The surface that the binder covers on this bacterial four helix bundle protein is made of two helical stretches and their adjoining loops, one near the start of the chain and one past its middle. The binder is a 125-residue nanobody. Every structure and binding outcome described here is computed, and none is measured.

Target sequence: MDWVPLVYQLTQAFPSVERFGLAQQLCRAAASVPANIAEGHGRASYREFARFLAVAKGSLFEAETFIFLAVRLGYLNDADVADALASSNEIGRMLTSLRASVLRRLAQHSEQHTATDS

Starting nanobody: QVQLVESGGGLVQAGGSLRLSCAASGRDDNIKFIGWFRQAPGKEREFVAAINLVLGRTYYADSVKGRFTISRDNAKNTVYLQMNSLKPEDTAVYYCAALDVPPNLVYRESGALYWGQGTQVTVSS

Predicted starting complex, target first:
């Protein structure tokens, strides 16, 4: 996932006072995105996968918020963050579509199971 | 510890060019920028140009845009300031500085982490 390394590169430009502050929080949020996708994919349950995808999207929004904050604080400018934000927007659309697909499969399994119980 | 050593200053006719060098020795991971400031007699030290060592982004004071170019040689750990179309008002002592913050934040927060000793640039009419 090329987005996470890009985010880490941005944080290397932050002032040293942020090493254990904003930089650490942004890196943690960014790393949580692929970690939660992988955790959810490893589960044998559509319900759990959908849950972990929601957490991943939450972490994505958190990371974007910290990127915007870095621009507002003057650590970065719009040109510095353009590629990272374009990539996170694409990832966000992908996570939303993937979770919707997983939820449809969950509903189909529940409907099929209910139909055979009778 | 970091030491910054400037070179390349001197006397030049108006319209001429000079290239300043700032050689950095030592190591400090907190350094995010290397830049140039100048101080003319009777004036406050002012920002000239800087380069972000991580992202490569360059910054210039309005008074030097289009005339000065900052660049970096990563292999030699050296930053250069190419000064073209020099004017008498460019006469100053030029200081290399290592910064932890973008140049626009230096006067509002912490100052530079390290300063060089300065090199004189004199532009005669």
């Amino acid at each position: 996932m090329d987005w996470v390394p890009l985010v880490y590169q941005l944080t290397q430009a932050f002032p040293s006072v942020e090493r254990f502050g904003l930089a650490q929080q942004l890196c943690r949020a960014a790393a949580s995105v692929p970690a939660n996708i992988a955790e959810g994919h490893g589960r044998a349950s559509y319900r759990e996968f959908a849950r972990f995808l929601a957490v991943a999207k939450g972490s994505l929004f958190e990371a974007e918020t910290f990127i915007f904050l870095a621009v507002r604080l003057g650590y970065l400018n719009d040109a510095d963050v353009a590629d990272a934000l374009a990539s996170s927007n694409e990832i966000g659309r992908m996570l939303t579509s993937l979770r919707a697909s997983v939820l449809r499969r969950l509903a189909q399994h529940s409907e099929q199971h209910t139909a055979t119980d009778s | 510890q970091v030491q910054l050593v400037e070179s390349g200053g001197g006397l030049v006719q108006a319209g001429g060019s000079l290239r300043l060098s700032c050689a950095a020795s030592g190591r400090d991971d907190n350094i995010k920028f290397i830049g140039w400031f100048r101080q003319a007699p009777g004036k406050e030290r002012e920002f000239v140009a800087a380069i972000n060592l991580v992202l490569g982004r360059t910054y210039y004071a309005d008074s030097v845009k289009g005339r000065f170019t900052i660049s970096r040689d990563n292999a030699k750990n050296t930053v250069y300031l190419q000064m073209n179309s020099l004017k008498p008002e460019d006469t100053a002592v030029y200081y290399c500085a290592a910064l932890d913050v973008p140049p626009n934040l230096v006067y509002r927060e912490s100052g530079a982490l390290y300063w060089g000793q300065g090199t004189q640039v004199t532009v005669s009419s």

Numbering is sequential along each chain and follows no antibody scheme. The site includes target residues between Gln9 and Arg19 and from Gly74 to Asp80. All mutations are in the binder, within its variable loops CDR1, CDR2 and CDR3.

For the variant with Lys32Arg in CDR1 and Pro103Phe in CDR3, predicted affinity relative to the starting design falls. Neither design is placed reliably on the target, so contacts cannot explain the difference. The starting design is retained.

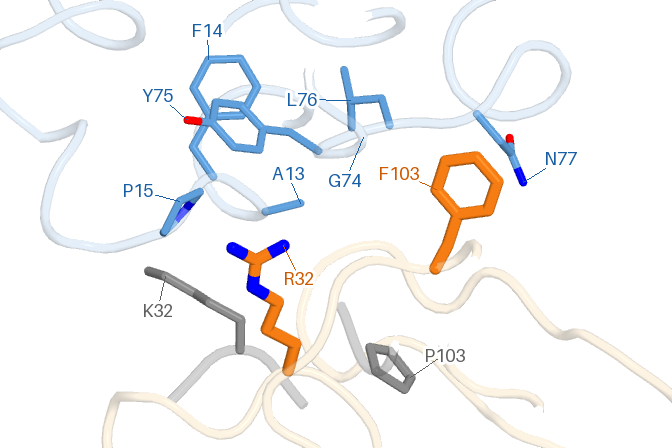
Lys32Arg and Pro103Phe, with old side chains in gray, new ones in orange, and target Ala13 to Pro15 and Gly74 to Asn77 in blue. In every panel, a dashed line is a polar contact in that particular model; the text goes by what most predictions agree on, which may be fewer bonds.

The CDR3 variant with Pro102Gly and Pro103Phe is predicted to engage the target far more strongly than the starting design does. A defined pose emerges: the Phe103 backbone hydrogen-bonds to the backbones of target Gly74 and Tyr75, and the residue rests against target Leu76 and Asn77. Gly102 only grazes target Pro15, Gly74 and Tyr75. Removing both prolines plausibly frees CDR3 to pair with the target loop. This becomes the best design so far.

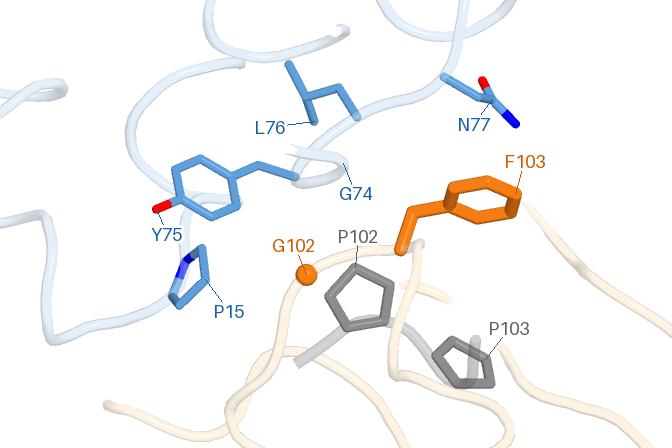
Pro102Gly and Pro103Phe near target Pro15 and Gly74 to Asn77, with the old binder laid onto the new pose.

Modelling Asn52Met in CDR2 with Asn104Pro in CDR3 gives severely impaired binding. Asn52 lightly touches target Ala13, and Asn104 lies against target Gly74 with a hydrogen bond between their backbones, but the variant has no reliable pose. Proline, rigid and lacking an amide hydrogen, may disrupt that pairing. Both mutations are dropped.

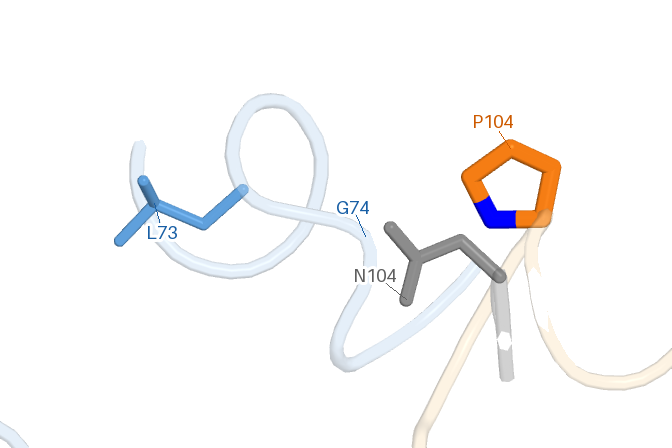
Asn104Pro with target Leu73 and Gly74.

For the CDR2 variant with Val54Leu and Tyr59Pro, predicted affinity falls sharply. Leu54 keeps valine's contacts with target Gln12 and Ala13 and adds Gln9, while Pro59 gives up tyrosine's faint contacts with target Asn77 and Asp80. Elsewhere, binder Asp100 gains contact with target Pro15, and binder Phe103 leaves target Leu76. Proline may distort the strand supporting CDR2, and neither mutation is kept.

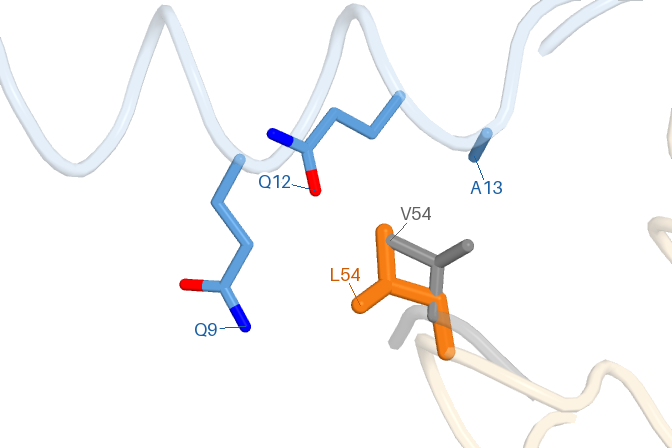
Val54Leu with target Gln9, Gln12 and Ala13.

The variant with Gly102Ala and Phe103Tyr is expected to engage the target far less strongly than the best design so far. The pose that pairs CDR3 with target Gly74 and Tyr75 is no longer dependable. Either the added methyl or the added hydroxyl could be responsible, and both are discarded.

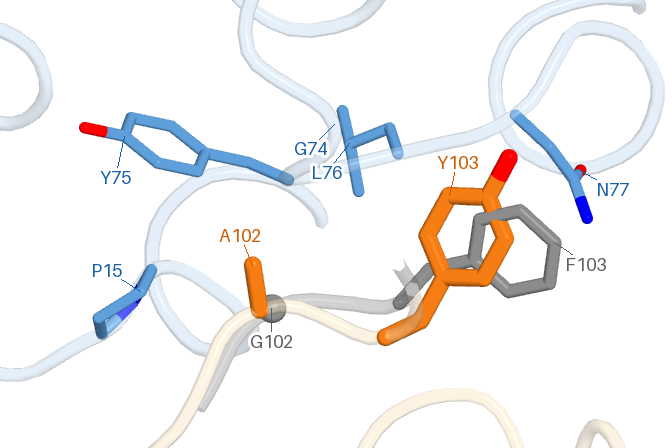
Gly102Ala and Phe103Tyr with target Pro15 and Gly74 to Asn77.

Modelling Asn52Val with Tyr59Leu gives greatly impaired binding. The original residues only brush the target, at Ala13 and at Asn77 and Asp80 respectively, yet the variant finds no convincing placement. Such light contacts do not explain the loss, and the pair is dropped.

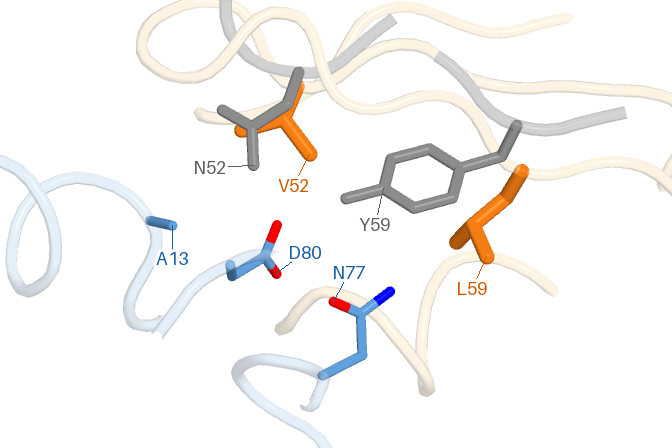
Asn52Val and Tyr59Leu with target Ala13, Asn77 and Asp80.

For the CDR3 variant with Phe103Tyr and Glu109Pro, predicted affinity rises. Tyr103 preserves phenylalanine's backbone bonds and packing, and position 109 has no lasting target contact before or after. Binder Lys32 now meets target Phe14, and binder Val54 reaches target Gln9. Neither mutation can be credited alone, but the tolerance of tyrosine suggests that Gly102Ala drives the loss when it accompanies Phe103Tyr. Tyr103 and Pro109 are carried forward.

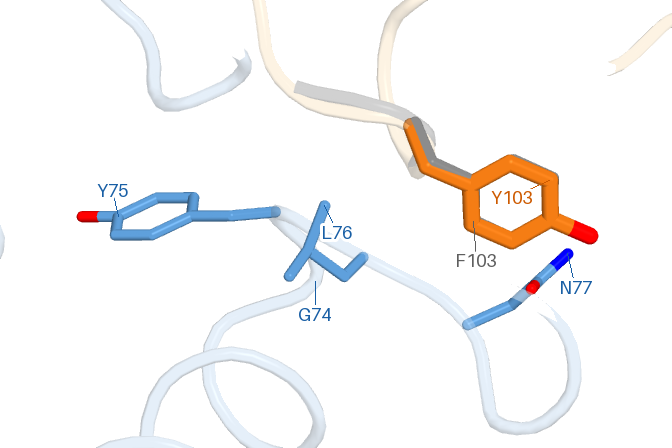
Phe103Tyr with target Gly74 to Asn77.

The variant with Arg57Pro in CDR2 and Asn104Leu is predicted to engage the target much less strongly than the best design so far. Arg57 lies against target Ala79 and Asp80, hydrogen-bonding to the Ala79 backbone and forming a salt bridge with Asp80. Proline can supply neither polar interaction, and leucine may fit poorly beside target Gly74. The pose becomes uncertain, and neither mutation is kept.

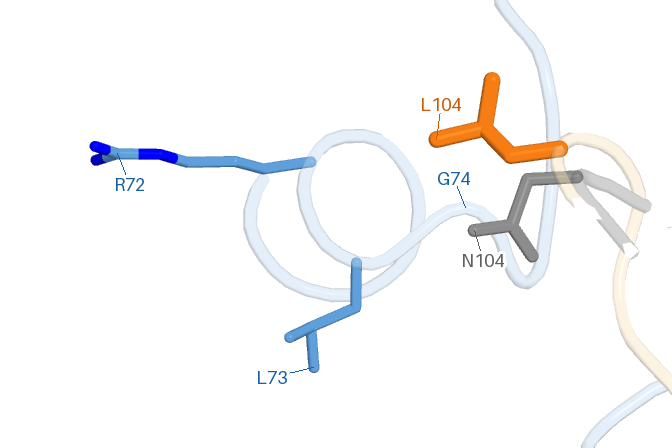
Asn104Leu with target Arg72, Leu73 and Gly74.

Modelling Gly102Ala with Tyr103Pro gives severely impaired binding. No reliable pose remains, possibly because both mutations restrict the backbone that pairs with target Gly74 and Tyr75, while proline also removes the aromatic ring. The variant is set aside.

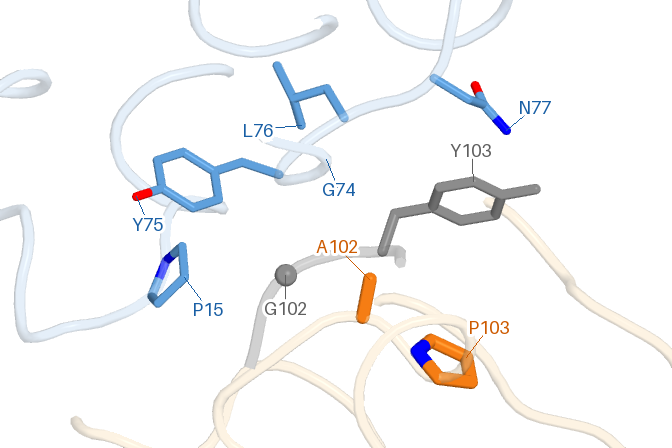
Gly102Ala and Tyr103Pro laid onto the earlier design's pose, with target Pro15 and Gly74 to Asn77.

For the variant with Arg57Lys and, in CDR3, Asp100Ser, predicted affinity falls steeply. Lys57 keeps the bond to the target Ala79 backbone but loses the packing and the Asp80 salt bridge, suggesting that positive charge alone is insufficient. Asp100 sits against target Ser16 and hydrogen-bonds to its backbone and side chain, whereas Ser100 merely skims target Pro15. Binder Asn30 switches its hydrogen bond from target Arg19 to Ser16, and binder Lys32 loses its packing against target Ala13 and Phe14. Both mutations are dropped.

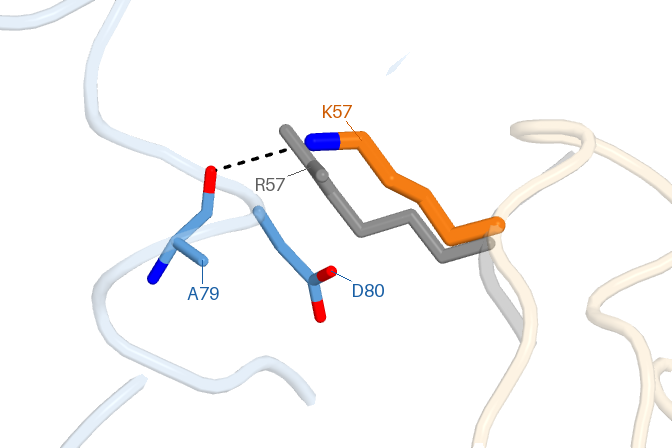
Arg57Lys with target Ala79 and Asp80.

The CDR3 variant with Asn104Ala and Tyr107His is expected to engage the target more strongly than the best design so far. Ala104 retains the backbone bond and packing with target Gly74, so the asparagine side chain appears dispensable. Neither residue at 107 contacts the target consistently. The contacts leave the gain unexplained, and both mutations are carried forward.

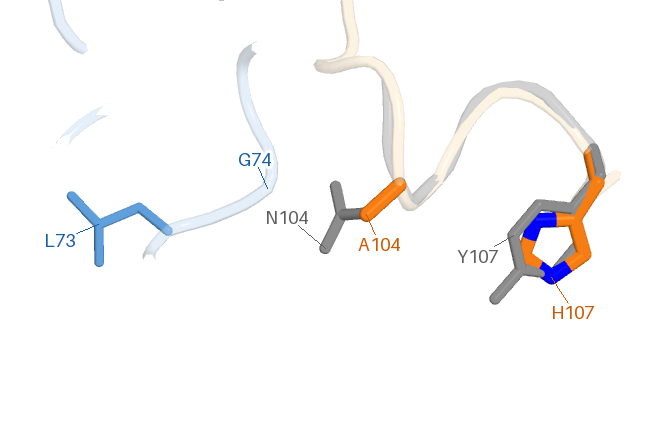
Asn104Ala and Tyr107His with target Leu73 and Gly74.

Modelling Gly102Arg with Ala104Val gives greatly impaired binding. Small residues beside target Gly74 give way to a long charged side chain and a branched one, and the binder can no longer be placed reliably. Crowding at the paired loops is a plausible cause. Neither mutation is kept.

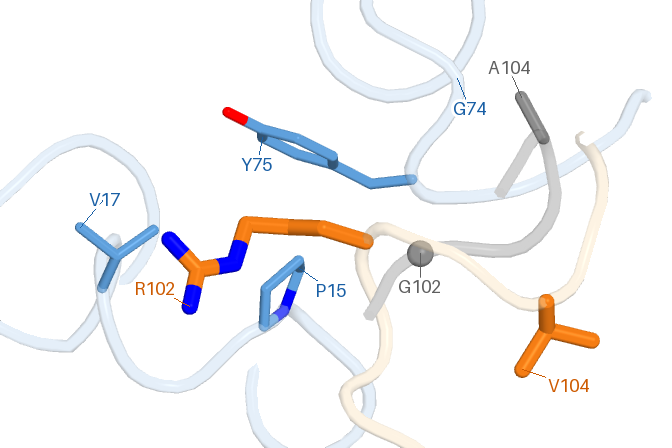
Gly102Arg and Ala104Val laid onto the earlier design's pose, with target Pro15, Val17, Gly74 and Tyr75.

For the variant with Gly102Pro and Pro109Glu, both returns to starting residues, predicted affinity falls sharply. The pose is unresolved. Gly102 borders the target loop while Pro109 makes no sustained contact, so stiffening at 102 seems the likelier cause, although an indirect effect from 109 is possible. The pair is discarded.

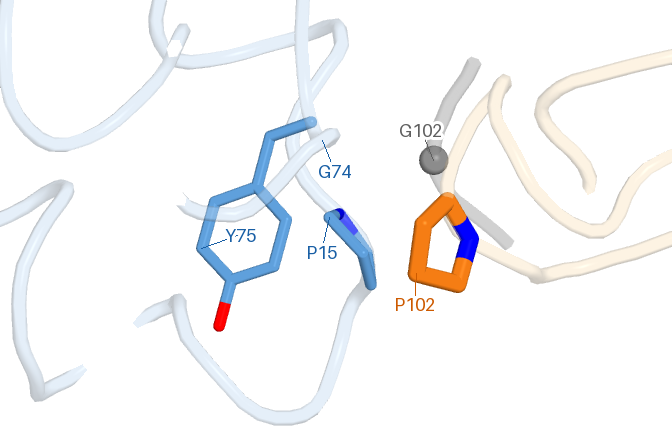
Gly102Pro with target Pro15, Gly74 and Tyr75.

The variant with Asn30His in CDR1 and Tyr103Asn is predicted to engage the target far less strongly than the best design so far. Asn30 rests on target Ser16 and Tyr103 on target Leu76 and Asn77, whereas the variant has no dependable pose. A small polar side chain may substitute poorly for the ring, though histidine could also contribute. Both mutations are dropped.

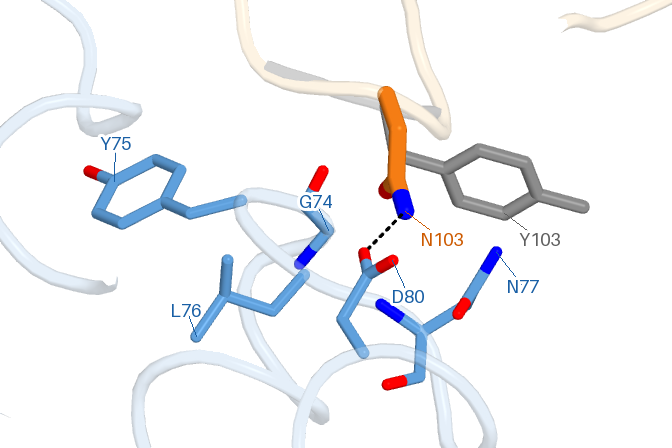
Tyr103Asn with target Gly74 to Asn77 and Asp80.

Modelling Gly56Asp in CDR2 with Tyr103Pro gives impaired binding. Position 56 has no persistent target contact in either form. Pro103 sits against target Tyr75 and Leu76, but the backbone hydrogen bonds and the Asn77 contact disappear, consistent with proline lacking both an amide hydrogen and an aromatic ring. The variant is not kept.

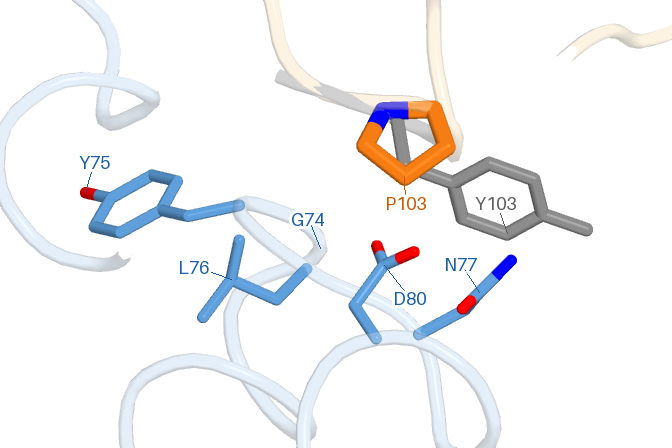
Tyr103Pro with target Gly74 to Asn77 and Asp80.

The best design overall carries Pro102Gly, Pro103Tyr, Asn104Ala, Tyr107His and Glu109Pro, all in CDR3. Its predicted binding is far better than that of the starting design, and its interface is modelled with moderate confidence.

Final nanobody: QVQLVESGGGLVQAGGSLRLSCAASGRDDNIKFIGWFRQAPGKEREFVAAINLVLGRTYYADSVKGRFTISRDNAKNTVYLQMNSLKPEDTAVYYCAALDVGYALVHRPSGALYWGQGTQVTVSS

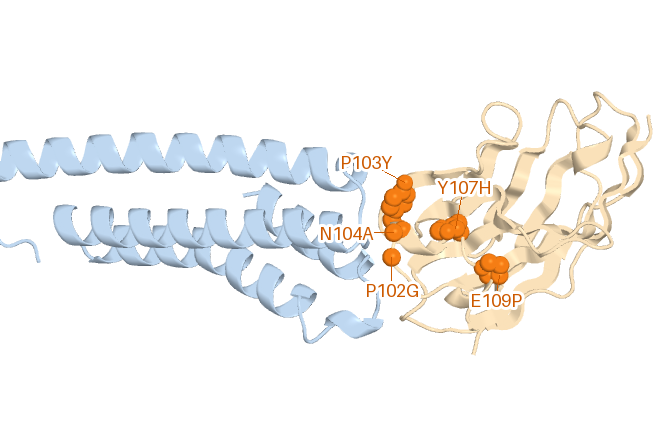
The final complex, with the target in pale blue, the binder in pale orange and side chains that differ from the start as orange spheres.

The predictions favor a binder whose CDR3 backbone pairs with target Gly74 and Tyr75. That arrangement appears to suit glycine at 102, tyrosine or phenylalanine at 103 against target Leu76 and Asn77, and a compact residue at 104, such as alanine or asparagine. They also favor Arg57 against target Ala79 and Asp80, and Asp100 as a hydrogen-bond acceptor for target Ser16. In the final model, binder Tyr59 hydrogen-bonds to target Asp80, the aliphatic Val54 and Leu55 cover the target helix around Gln9 and Ala13, and Asn30 rests on target Ser16. Binder Lys32 bonds to the backbone of target Gln12 and lies along Ala13 and Phe14.

The predictions disfavor proline at binder positions 57, 59 and 102 to 104, anything larger than glycine at 102, valine or leucine at 104, and shorter replacements for Arg57 and Asp100. Because every variant carries two mutations, these preferences for individual positions remain inferences.